# Designing a minibinder for a Finegoldia DUF3284 protein

The target is a DUF3284 domain-containing protein from Finegoldia.

Target sequence: MGELKKREEFKSDKSRVFQTIKDRLLDNSKPTGVENQYVIDNLGVTMTYTIKEIVENEKMYIDLNSKSIDGYLNFDFGDTNSGSFVDLDMKLHNKSLFGGLMNFVMDVEKLENKLVYELKKELGEL

Starting minibinder: SFEEFYREMSEAGDRSLREFKRRLRRRLKKSGDEDAEERVERIYRAAREEVQILIREIGLILSLFN

In silico complex, binder last:
Amino acid sequence: MGELKKREEFKSDKSRVFQTIKDRLLDNSKPTGVENQYVIDNLGVTMTYTIKEIVENEKMYIDLNSKSIDGYLNFDFGDTNSGSFVDLDMKLHNKSLFGGLMNFVMDVEKLENKLVYELKKELGEL
Amino acid sequence: SFEEFYREMSEAGDRSLREFKRRLRRRLKKSGDEDAEERVERIYRAAREEVQILIREIGLILSLFN
Repeated sequence: MGELKKREEFKSDKSRVFQTIKDRLLDNSKPTGVENQYVIDNLGVTMTYTIKEIVENEKMYIDLNSKSIDGYLNFDFGDTNSGSFVDLDMKLHNKSLFGGLMNFVMDVEKLENKLVYELKKELGEL
Repeated sequence: SFEEFYREMSEAGDRSLREFKRRLRRRLKKSGDEDAEERVERIYRAAREEVQILIREIGLILSLFN
């Protein structure tokens, strides 16, 4: 089980960062028919996410649910002198009976760093 | 790369599962369980399946940005 809240800085302005995240979420998932709820079905498993709150260019709060995981990704956006920042609060809770065995997968810091890396790559900021 | 991340998670998972199996076997033998080896294998297979599912679910989270 793990939670990490961390500020990441970007060279892109916050509207571009916000839109990039939003576009990726929508491009990689399909609506379920339930309002604000989407599904990703790949690799023989399924993940459902629910947009709990979204304010254009300001915040995007997403709940994550699957067989093994309950969690969230909460993004808060702001301006810096030279671009933008994102405060990312990531929490993943493993529902498995073998929870202690799976701590290696639930290293939230490594996962958050990987997500930020991929986002920076998409923005051309590496 | 994404593949490298998956490989690293899988290798770490395999190490964790082997240690778990070893500890479980030791505990059940110490308790005098006549069916210790069969029970170890059954529990290990269940644990391995759970690890694989979790790794794939983490992969779906990461795929949101690929």

Every structure and binding outcome here comes from computation, with no experimental measurement behind it.

## Where the two helices meet the target

Is a candidate with A12L, L17K and I58E worth pursuing? In the starting binder, our first baseline, A12 rests on target F104, L17 grazes target L101, and I58 sits against target V105, M106 and L111. No, it is predicted to bind far worse, and no reliable pose emerges. Burying glutamate among those greasy side chains is a plausible cause, though the replacements cannot be separated.

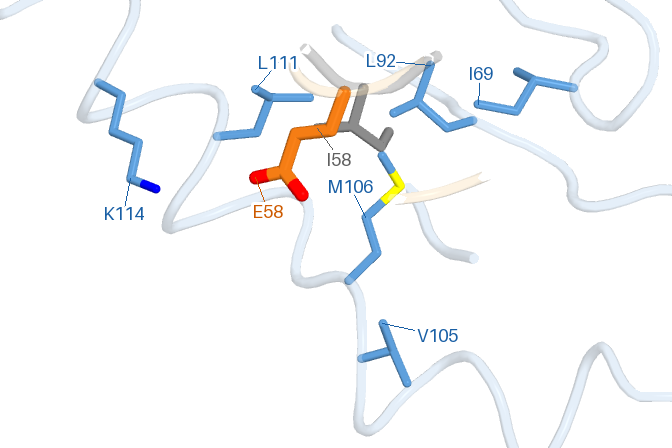
I58E near target V105, M106 and L111, with the old side chain gray, the new one orange and target residues blue. In every panel, a dashed line is a polar contact in that particular model; only those that persist from model to model count as bonds in the text.

What does A12I alone, in the first helix beside target F104, do to affinity? It leaves predicted affinity about unchanged. Isoleucine meets the same ring. Binder E8 gains a salt bridge to target K110 while binder S16 loses a hydrogen bond, perhaps an even trade.

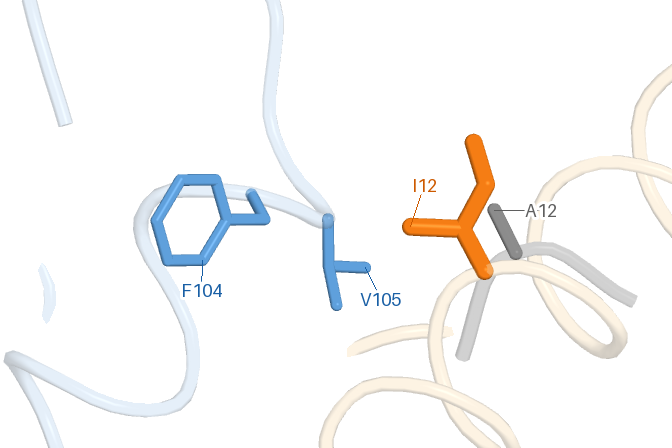
A12I beside target F104 and V105.

Would L64R with F65H make a stronger or weaker candidate? At the second helix's end, binder L64 contacts target L25, I40 and N28, and F65 contacts target I21 and L115. Neither, it seems: predicted binding is equivalent. In a shifted pose, R64 forms salt bridges with target D27 and E122, and H65 bonds through its backbone to target N28. Polar contacts may compensate for the lost hydrophobic ones.

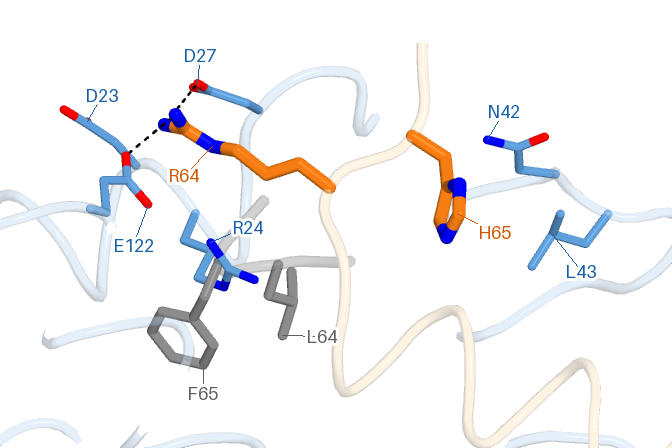
L64R and F65H near target D27, N42 and E122, with the old binder overlaid on the new pose.

Is S16A favourable or unfavourable? This first-helix serine hydrogen-bonds to the backbone of target L101 and touches target F104. It looks neutral in the prediction. Alanine only brushes that surface, suggesting the hydroxyl contributes little.

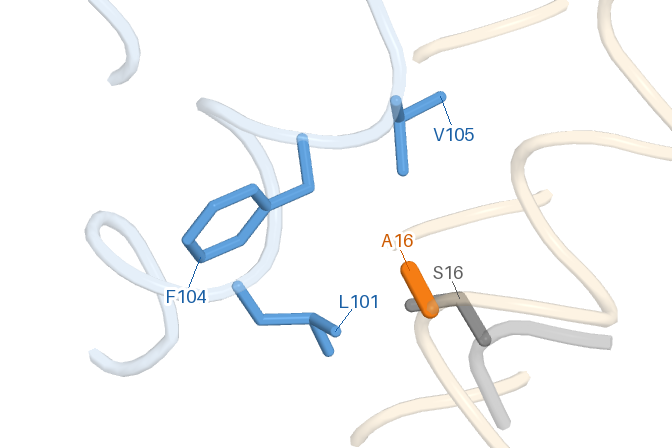
S16A beside target L101, F104 and V105.

## The target's F98 loop and its neighbours

Is E50A worth pursuing, given that this second-helix glutamate hydrogen-bonds to target S96 and lies against target F98? Not for binding, which is predicted to stay about the same. Alanine keeps the F98 contact, so the hydrogen bond seems dispensable.

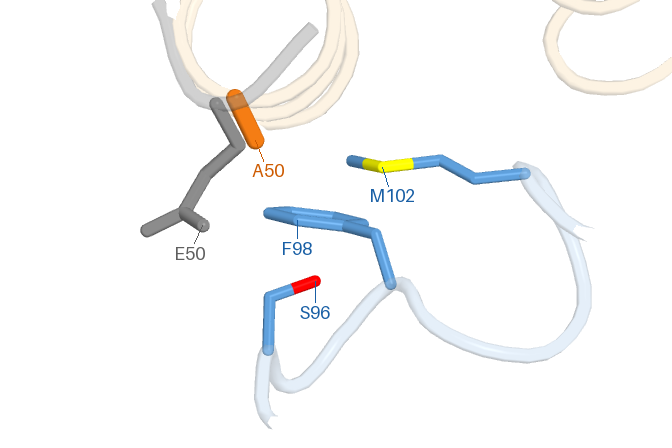
E50A near target S96 and F98.

What do A47L and E57I do to affinity? Binder A47 touches target F98, while E57 hydrogen-bonds to target S66 and S68 and the backbone of K67 and S68. They lower predicted affinity sharply. L47 still meets F98, and I57 stays against the serine loop but cannot hydrogen-bond. Leaving the loop's polar groups unpartnered probably hurts, although the bulkier L47 may contribute.

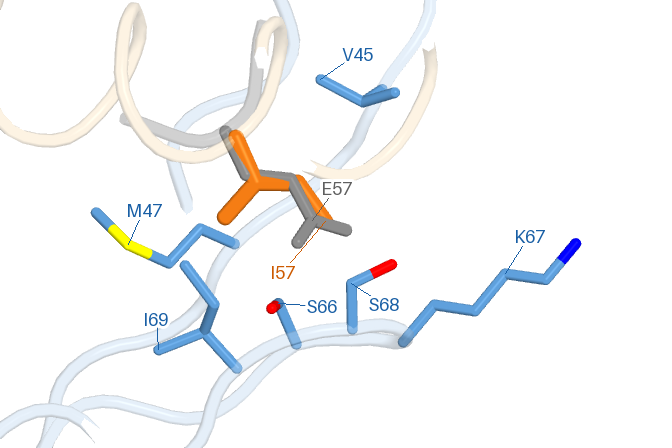
E57I beside target V45, S66, K67 and S68.

Would L54Y be stronger or weaker? This leucine, midway along the second helix, nestles against target I69, M102 and M106. Neither, by prediction. Tyrosine keeps those partners and reaches target N94, so the site appears to have room for a ring without rewarding it.

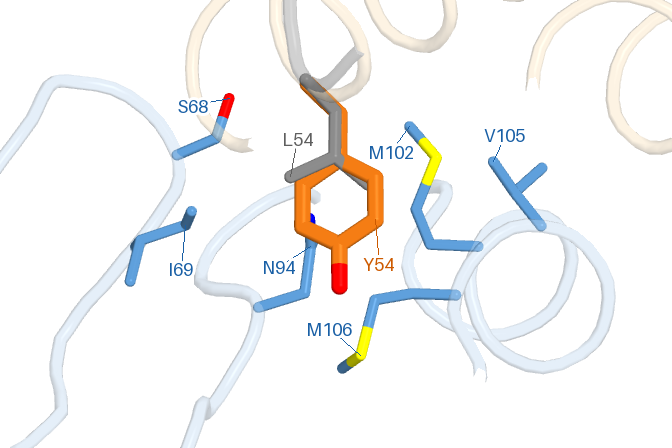
L54Y among target I69, N94, M102 and M106.

## The first helix

Are F2L, A12D and F20Q favourable together? Binder F2 skims target K114, A12 touches target F104, and F20 lies on target F98 and L101. The combination is computed to be neutral. L2 makes no lasting contact, D12 pairs with target K110, and Q20 meets target M102 and bonds to the backbone of N103. These polar links may offset the lost packing.

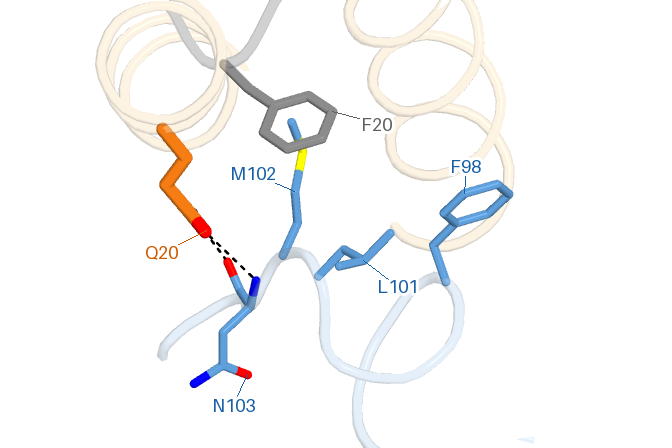
F20Q near target F98, L101, M102 and N103.

Is Y6W worth pursuing, at a binder position with no consistent target contact? Not for binding; the prediction hardly moves. Tryptophan finds no steady partner either, which probably explains the result.

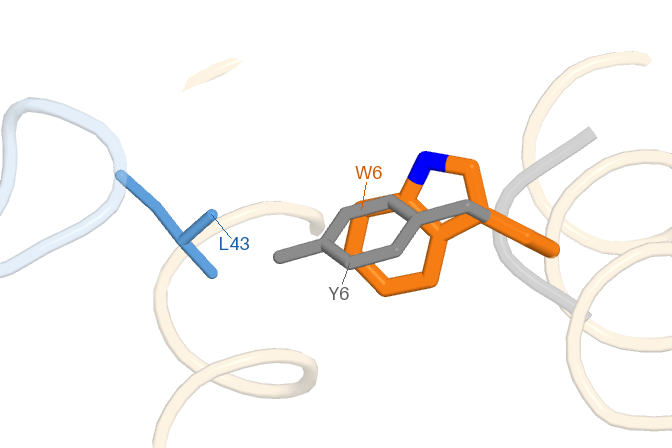
Y6W with target L43.

## Around the target's K110–E118 helix

What do L62Y and N66Q do to affinity? Binder L62 lies against target L111, K114 and L115, while the terminal N66 barely reaches target R24, N28 and E118. They raise predicted affinity, and this candidate becomes the baseline. Y62 stays against L111 and K114, both new side chains hydrogen-bond to E118, and Q66's backbone bonds to R24. Offering donors to that carboxylate likely helps, though neither replacement can claim the credit alone.

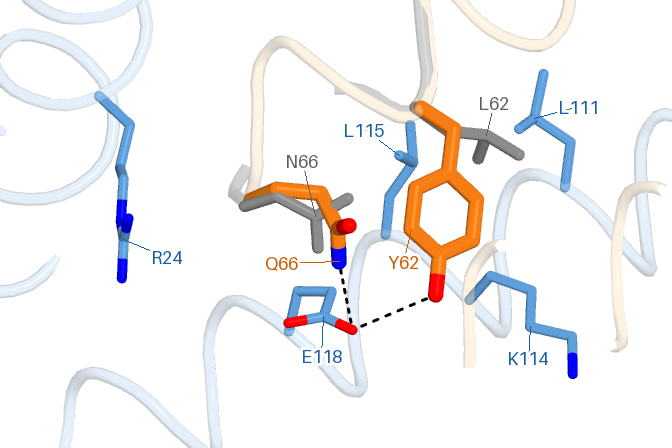
L62Y and N66Q near target R24, K114 and E118.

Would E50Q with I61L be stronger or weaker? Binder E50 contacts target S96 and F98, and binder I61 fits against the target's M47, L64 and L92. Weaker, the prediction says. Q50 loses the S96 bond. L61 keeps its partners and adds target L111, but binder residues 63 to 65 lose contacts. Since E50A was tolerated, leucine's different shape is the likelier culprit, perhaps nudging the helix end.

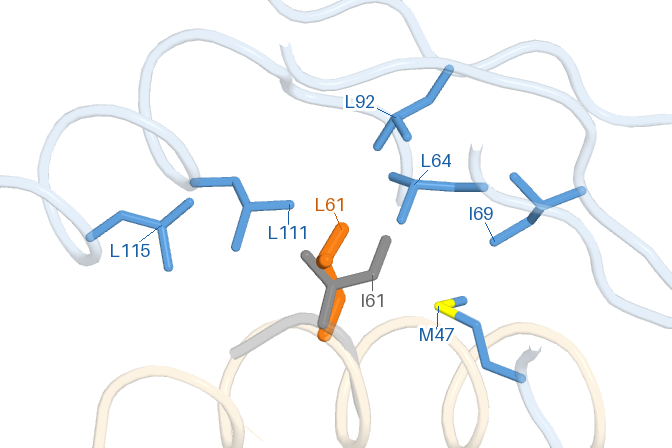
I61L among the target's M47, L64, L92 and L111.

Is M9F favourable or unfavourable? This first-helix methionine only grazes target V105. It is predicted to be favourable, and joins the baseline. The ring settles against target K110 and L111, although binder F5 loses L111 and binder E8 loses its K110 salt bridge. A broad, rigid side chain probably covers the leucine and the lysine's hydrocarbon stem better than flexible methionine.

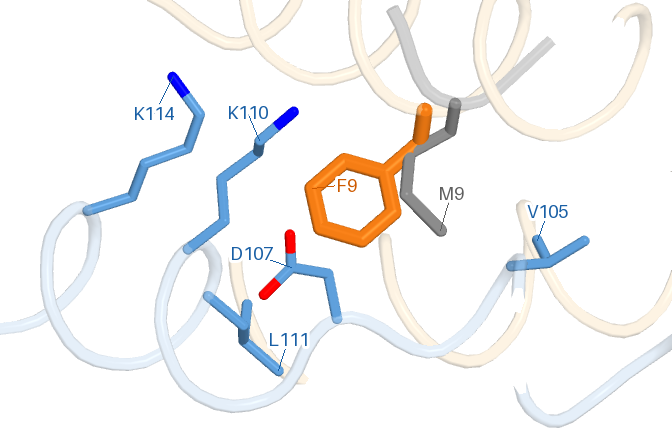
M9F beside target V105, K110 and L111.

Is a candidate with A12I, S16A and S63A worth pursuing? Binder A12 and S16 now make only glancing contacts around target V105, and S63's backbone bonds to target N28. Yes, it is predicted to bind better, and all three carry forward. I12 contacts target V105 and K110, A16 remains peripheral, A63 keeps the backbone bond, and binder E8 regains its K110 salt bridge. A12I and S16A were each neutral earlier, so the gain may depend on the neighbouring F9, the combination, or S63A.

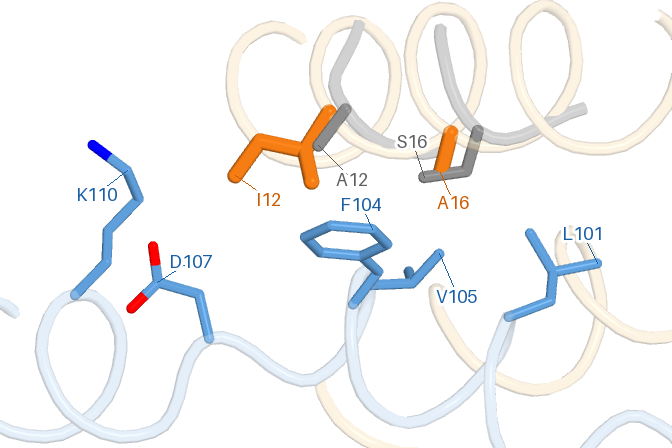
A12I and S16A near target F104, V105 and K110.

## The M102–M106 patch and its flanks

What do F2L, R48A and L54T do to affinity? Binder F2 now touches target L43, R48 has no steady partner, and L54 contacts target I69, M102, V105 and M106. They leave it about unchanged in the model. L2 barely reaches the target and A48 stays uninvolved. T54 keeps both methionines and hydrogen-bonds to target N94, possibly making up for its smaller size.

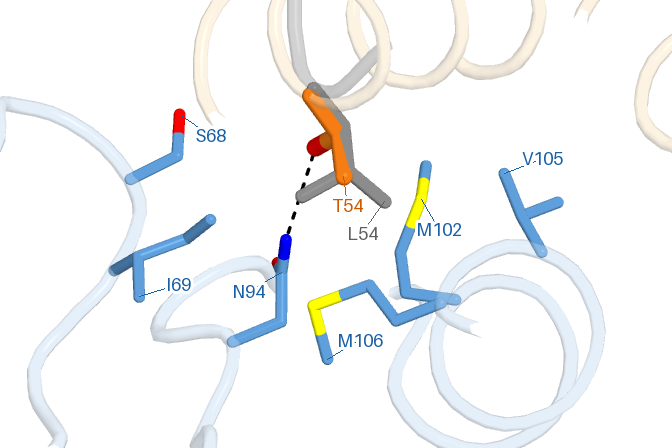
L54T near target N94, M102 and M106.

Would V51N be stronger or weaker? This second-helix valine is tucked against target L101, M102 and V105. Weaker, according to the prediction. Asparagine gives up those contacts and touches target F104 instead. Its amide likely suits this oily patch poorly, having no hydrogen-bond partner there.

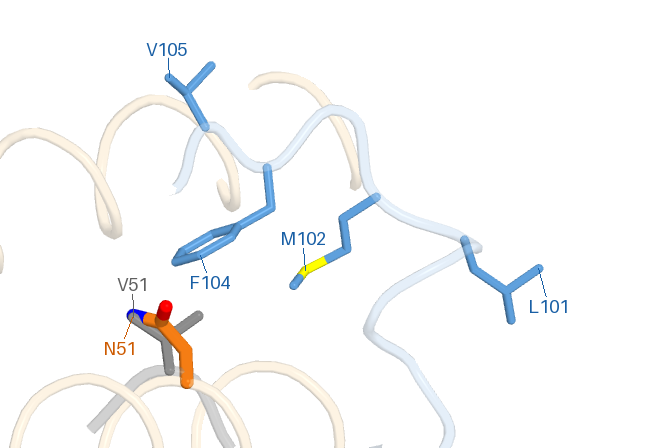
V51N near target L101, M102, F104 and V105.

Are E8D, F20L and Q66D favourable together? Binder E8 bridges target K110 and K114, F20 covers target F98 and L101, and Q66 bonds to target R24 and E118. They are predicted to be strongly unfavourable. The shorter D8 pairs only with K114, L20 loses F98, and D66 brings a negative charge close to E118. Repulsion is a reasonable suspect, but any of these changes could contribute.

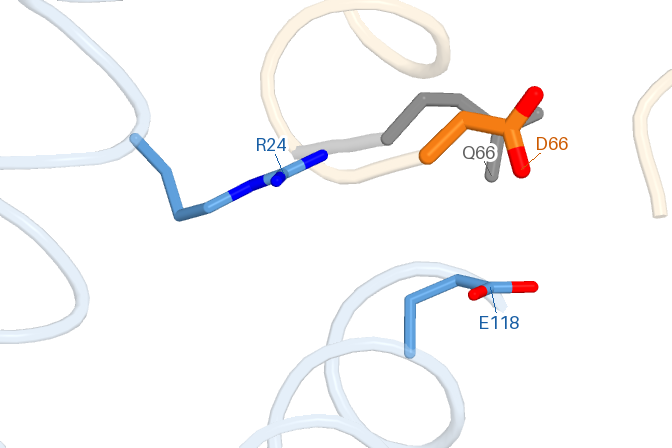
Q66D near target R24 and E118.

Is L54T worth pursuing alone, in place of the baseline leucine against target I69, M102, V105 and M106? Not for binding, where the prediction is about level. Threonine again trades I69 and V105 for a hydrogen bond to target N94. Together with the tyrosine result, this suggests a forgiving position.

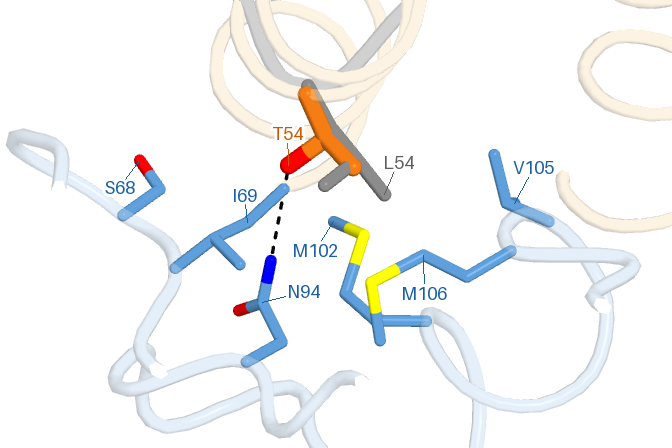
L54T among target I69, N94, M102 and M106.

## Polar contacts along the second helix

What do E50F, E57H and Y62H do to affinity? These binder residues hydrogen-bond to target S96, the S66–S68 loop and E118, respectively. They lower predicted affinity greatly. F50 spreads over target S96, L97, F98 and M102, but H57 keeps a hydrogen bond only to S68, and H62 scarcely touches the target. The lost bonds at 57 and 62 probably outweigh the extra packing, though neither is tested alone.

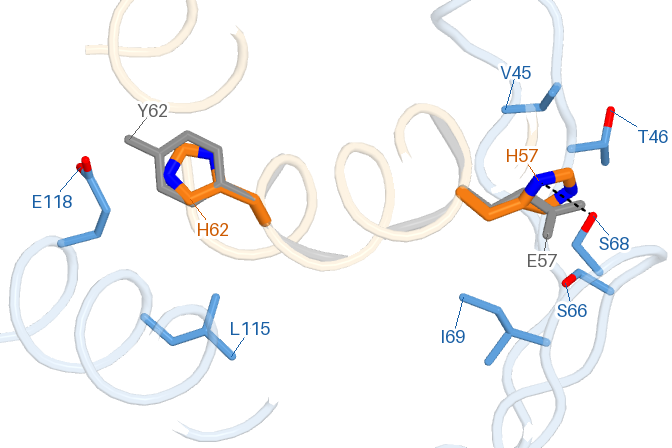
E57H and Y62H near target S66, S68 and E118.

## What this target wants

The best design carries M9F, A12I, S16A, L62Y, S63A and N66Q. It has a confidently modelled interface and is predicted to bind far better than the start.

Final sequence: SFEEFYREFSEIGDRALREFKRRLRRRLKKSGDEDAEERVERIYRAAREEVQILIREIGLIYALFQ

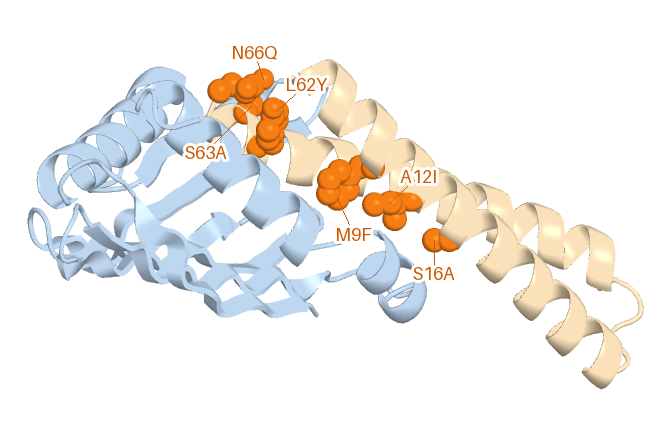
The final complex, with the target pale blue, the binder pale orange and the changed side chains as orange spheres.

The predictions favour a hydrophobic face on the second helix. Binder V51 and I58 cover the target's L101–L111 stretch, while L60, I61, L64 and F65 meet its strands and neighbouring helices. From the first helix, an aromatic ring at 9 helps against target K110 and L111, with I12 alongside.

Around that face, the predictions favour well-placed polar groups: binder E57 for the target's serine loop, Y62 and Q66 for target E118, and E8 for target K110 and K114. This evidence comes from combined replacements, so individual contributions remain uncertain. Binder positions 6, 16, 50 and 54 tolerate the single replacements tried.

The clearest thing to avoid is a polar amide at binder position 51. Predicted binding also falls in candidates that put an acid at 58 or 66, replace E57, or swap I61 for leucine.